# Nanobody design against a bacterial GIY-YIG domain-containing protein

Target sequence: MYYLYILKSGEDNRLYIGQTKDVEKRLLRHNLGMVKATRNRRPFELIFCKEYVTRKDAVKIERYLKSLKGGVQFNEVLKRWGVAKW

Starting nanobody, numbered sequentially along the chain: QVQLVESGGGLVQAGGSLRLSCAVSGRTSGIKAMGWFRQAPGKEREFVATIRRSGGSTLYADSVKGRFTISRDTAKNMVFLQMNSLKIEDTALYYCAVSSVQTDRPSTKAALYNYWGQGTQVTVSS

Co-folded model of the target and the binder:
Amino acid sequence: MYYLYILKSGEDNRLYIGQTKDVEKRLLRHNLGMVKATRNRRPFELIFCKEYVTRKDAVKIERYLKSLKGGVQFNEVLKRWGVAKW
Amino acid sequence: QVQLVESGGGLVQAGGSLRLSCAVSGRTSGIKAMGWFRQAPGKEREFVATIRRSGGSTLYADSVKGRFTISRDTAKNMVFLQMNSLKIEDTALYYCAVSSVQTDRPSTKAALYNYWGQGTQVTVSS
Repeated sequence: MYYLYILKSGEDNRLYIGQTKDVEKRLLRHNLGMVKATRNRRPFELIFCKEYVTRKDAVKIERYLKSLKGGVQFNEVLKRWGVAKW
Repeated sequence: QVQLVESGGGLVQAGGSLRLSCAVSGRTSGIKAMGWFRQAPGKEREFVATIRRSGGSTLYADSVKGRFTISRDTAKNMVFLQMNSLKIEDTALYYCAVSSVQTDRPSTKAALYNYWGQGTQVTVSS
């Protein structure tokens, strides 16, 4: 199983979107500073997780969400998924 | 800050029953699910049961289905595990856990539960 996950940064209150096979290990890596892109935005809180059968599907939704660049469509997806507004 | 306190563990003979309780306090408004996990000596922590806060849907591990019942008292922020027909293999430290993570279906993964109790010991003897 693969997962789309959304983290909330405690530093800037912005979201980070990713995909992984292991949410627990991935969150730990972010908070340990082992991911360059997020090192300066720690700490992170996991706020959303959605399961996908294939990596291809998880990557596809990840790319889609990132393409929305935090706009109206992105917020509508989060609202439909029950994620609190940021 | 959410605090969880389990109670109701103990020693019981095989075939017997126990009822575990978990009192949840602190900032509870963000809780999406409440559940029970257990850990036997030398084994990894395993999922037992979960109940969603909204709608009250439940999910059980196959090993306990039909014998254990999860329930909750929403007014008192309590969650319960009724354990019937106990077996020796049910011996474990039982943890109450809650999740503030929004998911599309009930989760069995411990990683998605972000607040944990200290655990209560259940020992089943022959």

All structures and binding outcomes here are computed, not measured.

## Ser100Gly/Val101Ser

With Ser100Gly/Val101Ser in the nanobody's CDR3 loop, computed binding falls sharply. In the parent, Val101 rests against the target's Leu46 and Phe48, while Ser100 only grazes target Glu45. The model cannot place the candidate reliably. Serine offers that hydrophobic patch less surface and glycine loosens the backbone, so either could be responsible. The starting design remains the parent.

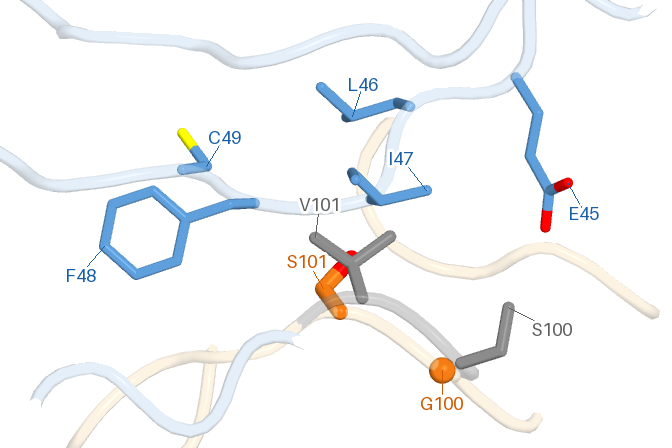
Ser100Gly/Val101Ser laid onto the parent's pose near target Glu45, Leu46 and Phe48, with old side chains gray, new ones orange and target residues blue. Only one of the repeated predictions is pictured each time, with dashes for its possible hydrogen bonds; a bond that most other predictions lack is treated as absent in the text.

## Arg105Gln/Leu112Asn

The Arg105Gln/Leu112Asn candidate is far less likely to bind, by the model, and is dropped. The parent's Arg105 forms a salt bridge with target Glu51, and its Leu112 lies against target Cys49. These CDR3 replacements remove a positive charge and a nonpolar side chain together, which may explain why no dependable pose emerges.

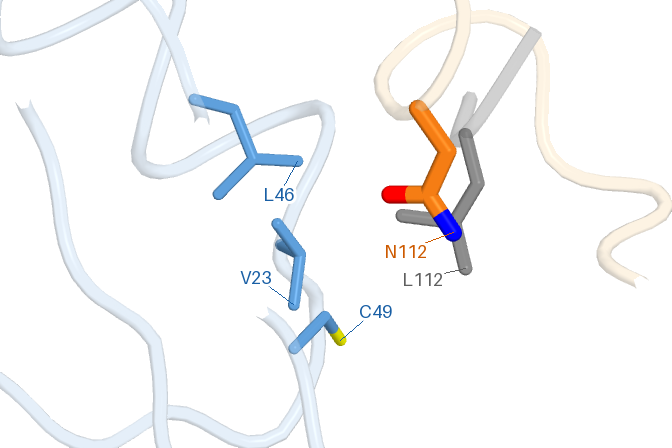
Leu112Asn with target Val23, Leu46 and Cys49.

## Ser100Thr/Arg105Asp

Computed binding goes down with Ser100Thr/Arg105Asp, and the parent stays. Threonine adds only a methyl group at the edge of the interface, whereas aspartate puts a negative charge where arginine pairs with target Glu51. Repulsion is plausible, but the candidate's placement is too uncertain to confirm it.

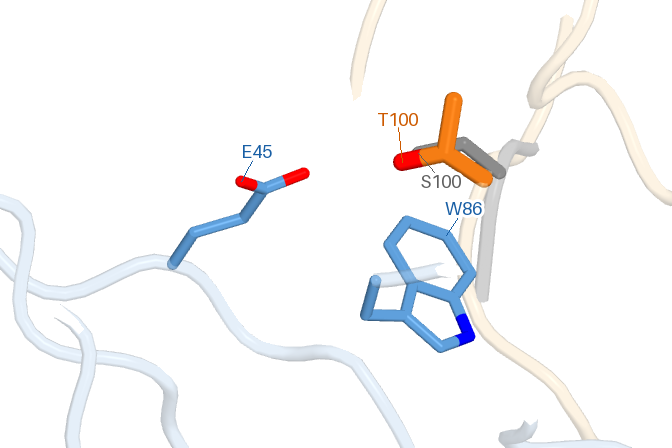
Ser100Thr with target Glu45 and Trp86.

## Val101Asn/Gln102Asn/Arg105Lys/Leu112Phe

Combining Val101Asn/Gln102Asn/Arg105Lys/Leu112Phe lowers computed binding steeply, so none is kept. The parent's Gln102 makes backbone-to-backbone hydrogen bonds with target Ile47 and Cys49, much as neighboring strands do, and sits against target Phe48 and Gly82. Asparagine shortens this residue and makes position 101 polar, while lysine and phenylalanine reshape the partners of target Glu51 and Cys49. Without a reliable pose, the effects cannot be separated.

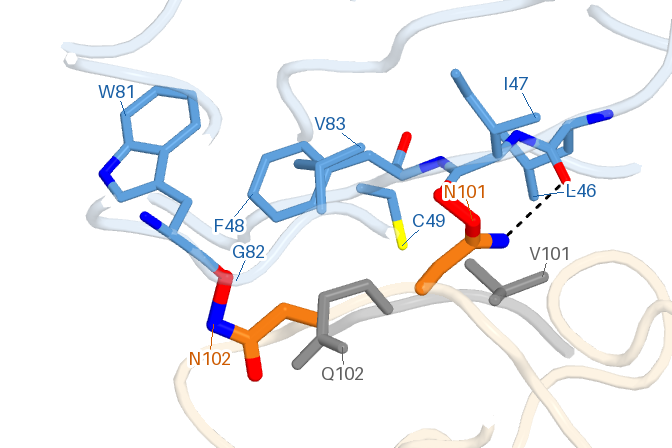
Val101Asn/Gln102Asn with target Leu46 to Cys49 and Trp81 to Val83.

## Thr108Pro/Ala111Trp

With Thr108Pro/Ala111Trp in CDR3, computed binding goes up a great deal. Ala111 reaches only target Glu24, but tryptophan's broad ring also covers Val23 and Cys49, spanning a helix and a strand of the target. The added nonpolar contact probably outweighs the loss of binder Lys109's contact with target Tyr3. Position 108 has no steady contact before or after, though proline may help by stiffening the loop. This candidate becomes the parent.

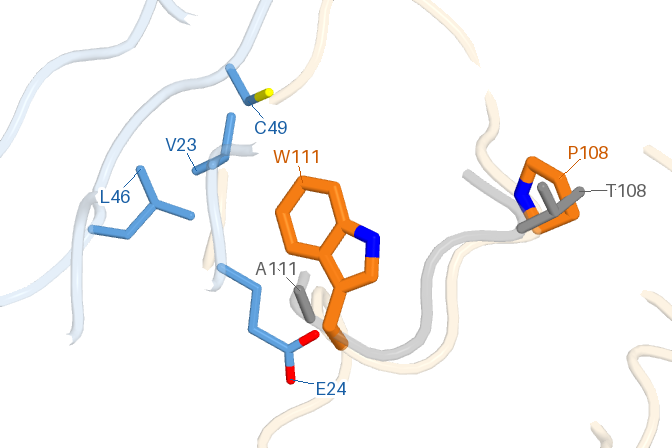
Thr108Pro/Ala111Trp with target Val23, Glu24, Leu46 and Cys49.

## Val101Thr/Asp104Gln

Val101Thr/Asp104Gln leaves computed binding about level. Threonine, branched like valine, stays against target Leu46 and Phe48 and adds a hydrogen bond to the Leu46 backbone. Binder Ser100 gains one to target Glu45. Neutral Gln104 still lies along target Lys50 but loses aspartate's salt bridge to it. The gains and the loss may cancel, and the parent is retained.

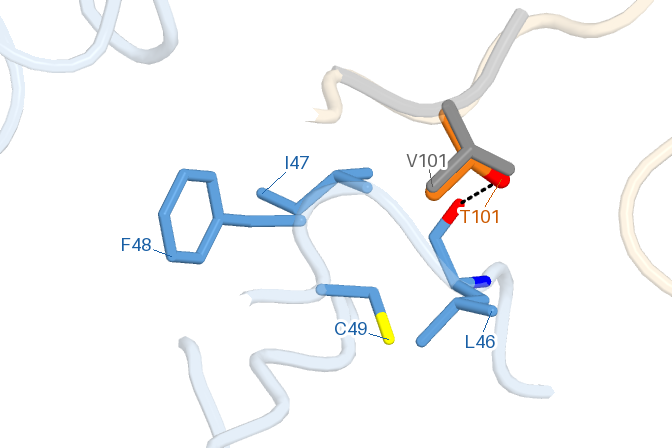
Val101Thr with target Leu46, Ile47, Phe48 and Cys49.

## Ser100Arg/Leu112Arg

By the model, Ser100Arg/Leu112Arg makes the nanobody much less likely to bind. Both positions have only marginal contact in the parent. Arg100 now forms a salt bridge with target Glu45, and Arg112 forms one with Glu51 while lying against Cys49. Binder Asp104 no longer lies along target Lys50, but other contacts appear, so the contacts do not explain so large a drop. Neither arginine is carried forward.

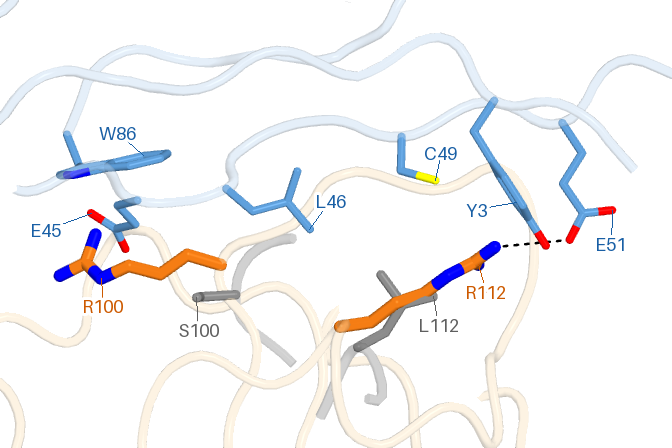
Ser100Arg/Leu112Arg with target Glu45, Cys49 and Glu51.

## Gly55Ser/Lys109Arg

Computed binding rises with Gly55Ser/Lys109Arg, making this the new parent. In CDR3, Lys109 only brushes target Tyr3, whereas Arg109 forms a salt bridge with target Glu51. Arginine's flat, charged tip is well suited to pairing with a carboxylate. Binder Thr103 also settles against target Cys49. Position 55, in CDR2, has no steady contact either way, so the arginine is the likelier contributor, although it is not tested alone.

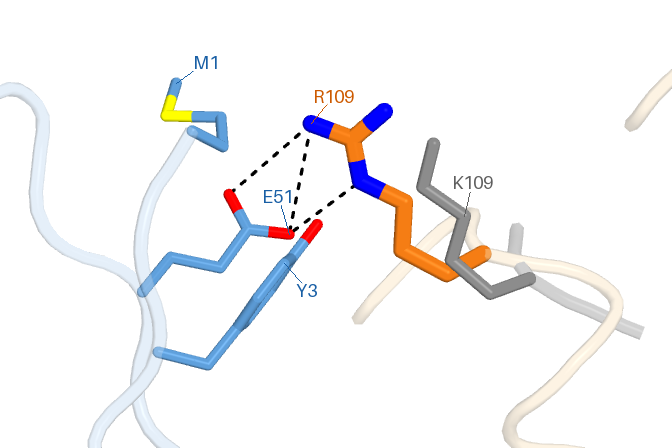
Lys109Arg with target Met1, Tyr3 and Glu51.

## Val101Leu/Asp104Glu/Arg109Tyr/Leu112Asn

The candidate carrying Val101Leu/Asp104Glu/Arg109Tyr/Leu112Asn is far less likely to bind, by the model, and is set aside. Tyrosine cannot replace the salt bridge to target Glu51. Leucine and glutamate lengthen the side chains facing target Leu46, Phe48 and Lys50, and asparagine makes position 112 polar. Any of these could disturb the fit, and the model finds no trustworthy pose.

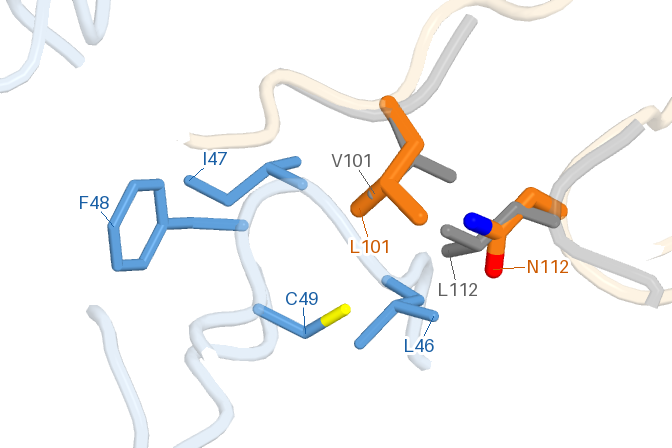
Val101Leu/Leu112Asn with target Leu46, Ile47, Phe48 and Cys49.

## Gly30Asn/Arg53Trp/Ser57Asp/Asn114Lys

For Gly30Asn/Arg53Trp/Ser57Asp/Asn114Lys, computed binding goes up. Gly30 in CDR1 has no steady contact, while asparagine's amide hydrogen-bonds to target Glu45. Positions 53 and 57 in CDR2 and 114 in CDR3 make no lasting contact before or after. Elsewhere, binder Gln102 gains a hydrogen bond to the backbone of target Gly82 and Trp111 extends onto target Leu46, while Thr103 eases away from target Cys49. No single replacement can be credited, and all pass into the new parent.

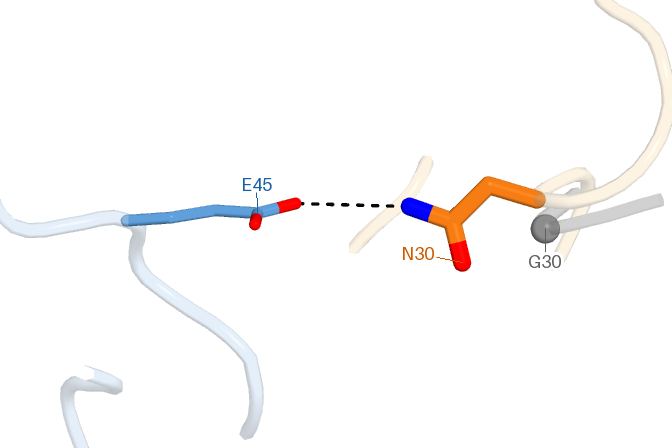
Gly30Asn with target Glu45.

## Ser100Thr/Gln102Glu/Asp104Leu/Arg109Lys

Ser100Thr/Gln102Glu/Asp104Leu/Arg109Lys brings computed binding down. Glu102 keeps the backbone pairing but loses contact with target Gly82 and Val83, including the hydrogen bond to Gly82, probably because it lacks glutamine's amide donor. Leu104 trades the salt bridge to target Lys50 for nonpolar contact with Phe48 and Trp81, Lys109 misses target Glu51, and Thr100 stays peripheral. Binder Trp111 also loses target Tyr3, Leu46 and Cys49. New polar contacts from binder Lys32 and Lys114 apparently do not compensate, so the parent stands.

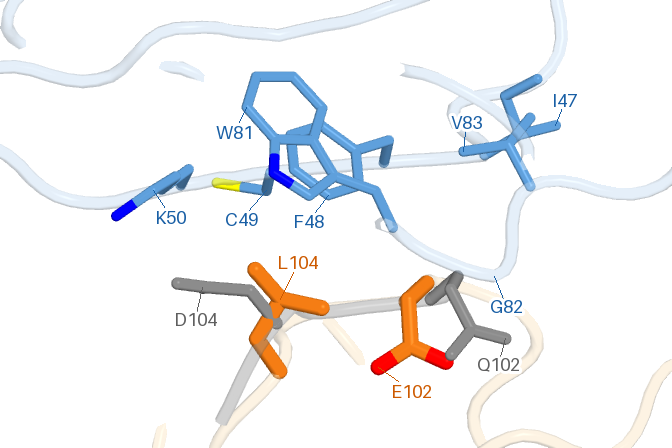
Gln102Glu/Asp104Leu with target Phe48, Lys50, Trp81, Gly82 and Val83.

## Thr103Gln/Ser107Gly

A large fall in computed binding follows Thr103Gln/Ser107Gly, and the candidate is discarded. The longer Gln103 lies against target Cys49, which threonine only skims, and Gly107 gives up a faint contact with target Glu51. Binder Arg109 gains a hydrogen bond to target Tyr3, but Gln102 loses target Val83 and its hydrogen bond to Gly82, and Trp111 leaves target Leu46. These positions may matter mainly for holding CDR3 in shape.

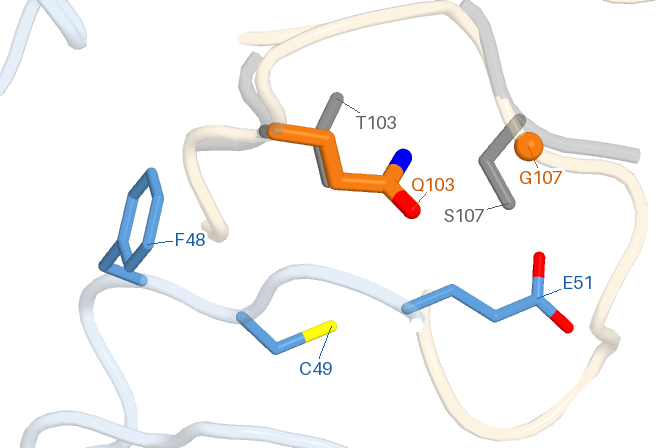
Thr103Gln/Ser107Gly with target Phe48, Cys49 and Glu51.

## Val101Gly/Thr103Val/Asp104Arg/Ser107Ile

With Val101Gly/Thr103Val/Asp104Arg/Ser107Ile, the model rates binding much less likely, and the parent is unchanged. Glycine removes the side chain covering target Leu46 and Phe48, and arginine puts a positive charge beside target Lys50. Positions 103 and 107, both lightly engaged in the parent, lose their hydroxyls. The first two changes look the more disruptive, but no reliable pose supports that reading.

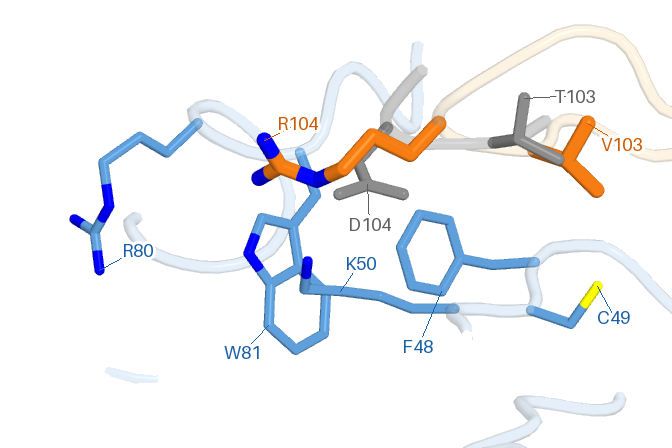
Thr103Val/Asp104Arg with target Phe48, Cys49, Lys50, Arg80 and Trp81.

## Asp57Ser/Trp111Tyr

Computed binding declines with Asp57Ser/Trp111Tyr. Tyrosine keeps target Val23, Glu24 and Leu46 but does not reach Tyr3 or Cys49, suggesting that its smaller ring underfills the site. Binder Gln102 loses target Val83, while Lys32 gains a hydrogen bond to the backbone of target Gly82. Position 57 has no steady contact, though an indirect effect is possible. The parent keeps Asp57 and Trp111.

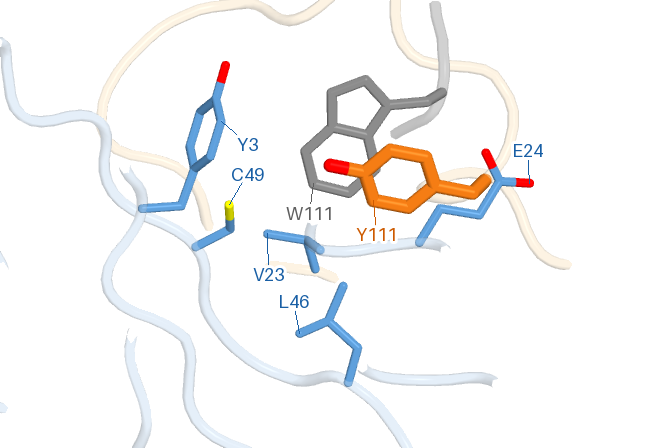
Trp111Tyr with target Tyr3, Val23, Glu24, Leu46 and Cys49.

## Val101Pro/Thr103Arg

Under Val101Pro/Thr103Arg, computed binding drops heavily, and neither is adopted. The replacements flank binder Gln102, whose backbone pairs with the target strand. Proline restricts the backbone and lacks an amide hydrogen, while arginine is far bulkier than threonine. Either might upset the pairing, but the model cannot settle on a pose.

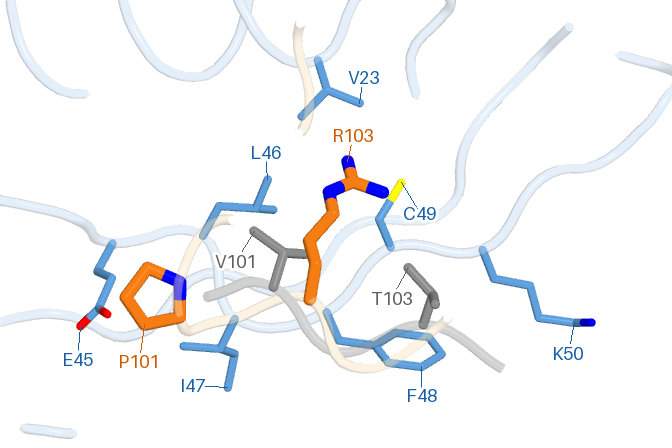
Val101Pro/Thr103Arg laid onto the parent's pose, with target Glu45 to Lys50.

## Ser100Gly/Val101Leu/Thr103Leu/Asp104Thr

The model makes Ser100Gly/Val101Leu/Thr103Leu/Asp104Thr far less likely to bind, so the parent stays. Thr104 cannot form the salt bridge to target Lys50, and Gly100 adds flexibility. The leucines displace valine and threonine, whose branching next to the backbone favors an extended strand. Shape may therefore count as much as hydrophobicity near target Leu46 and Phe48, though the candidate has no dependable pose to show it.

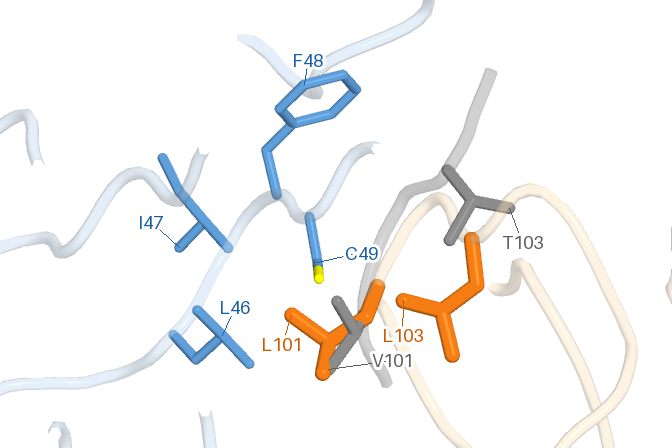
Val101Leu/Thr103Leu with target Leu46, Ile47, Phe48 and Cys49.

## Gln102Tyr/Thr103Arg

Gln102Tyr/Thr103Arg sends computed binding sharply down and is rejected. Tyr102 preserves the backbone pairing and hydrogen-bonds to the backbone of target Ala84 instead of Gly82. Arg103 goes beyond threonine's light contact, hydrogen-bonding to the backbone of target Cys49 and forming a salt bridge with Glu51. However, binder Trp111 loses target Tyr3 and Cys49. The arginine may crowd the tryptophan, but the contacts account only partly for the decline.

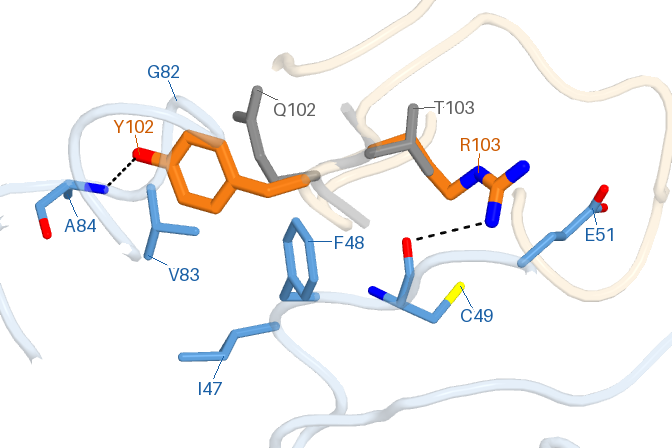
Gln102Tyr/Thr103Arg with target Phe48, Cys49, Glu51, Gly82 and Ala84.

## Ser100Arg/Thr103Val/Arg109Gln/Trp111Tyr

Computed binding is much lower with Ser100Arg/Thr103Val/Arg109Gln/Trp111Tyr, and the parent is kept. The nanobody shifts on the target. Gln109 loses the salt bridge to target Glu51, Tyr111 again misses target Tyr3 and Cys49, and Arg100 and Val103 make only glancing contact. Binder Gln102's hydrogen bond moves from target Gly82 to Trp81. Weakening the contacts at 109 and 111 together probably costs more than small gains elsewhere return.

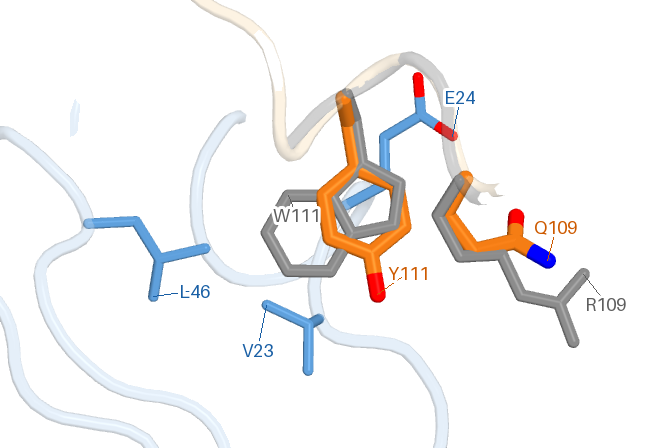
Arg109Gln/Trp111Tyr with the old binder laid onto the new pose, near target Val23, Glu24 and Leu46.

## The final design

The best design combines Thr108Pro/Ala111Trp, Gly55Ser/Lys109Arg and Gly30Asn/Arg53Trp/Ser57Asp/Asn114Lys. By the model, it is far more likely to bind than the starting nanobody, and its interface is predicted with confidence.

Final sequence: QVQLVESGGGLVQAGGSLRLSCAVSGRTSNIKAMGWFRQAPGKEREFVATIRWSSGDTLYADSVKGRFTISRDTAKNMVFLQMNSLKIEDTALYYCAVSSVQTDRPSPRAWLYKYWGQGTQVTVSS

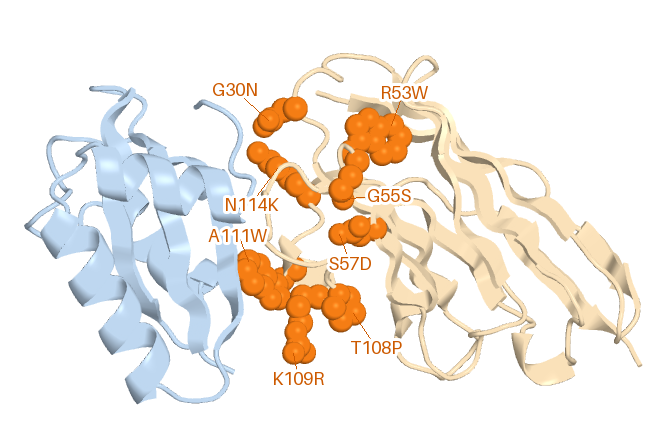
The whole final complex, with the target pale blue, the nanobody pale orange and side chains that differ from the start as orange spheres.

## What this target wants from a binder

The predictions favor a CDR3 that pairs its backbone with target Ile47 and Cys49. Glutamine at binder position 102 makes this pairing while reaching target Phe48, Gly82 and Val83. Beside it, position 101 suits a small branched side chain, valine or threonine, against target Leu46 and Phe48. Position 111 suits a large aromatic, with tryptophan covering target Tyr3, Val23, Glu24, Leu46 and Cys49 more fully than tyrosine.

Around this core, the model favors matched polar partners: Arg109 for target Glu51, Asn30 for target Glu45 and Asp104 for target Lys50, although glutamine at 104 is tolerated alongside Thr101.

The predictions argue against changing the size of residue 101, putting long side chains at 103 or polar ones at 112, and removing the positive charge at 105 or 109. These cautions are tentative because every candidate combines replacements. New salt bridges alone do not ensure higher computed binding, and preserving the fit of Gln102 and Trp111 appears to matter more.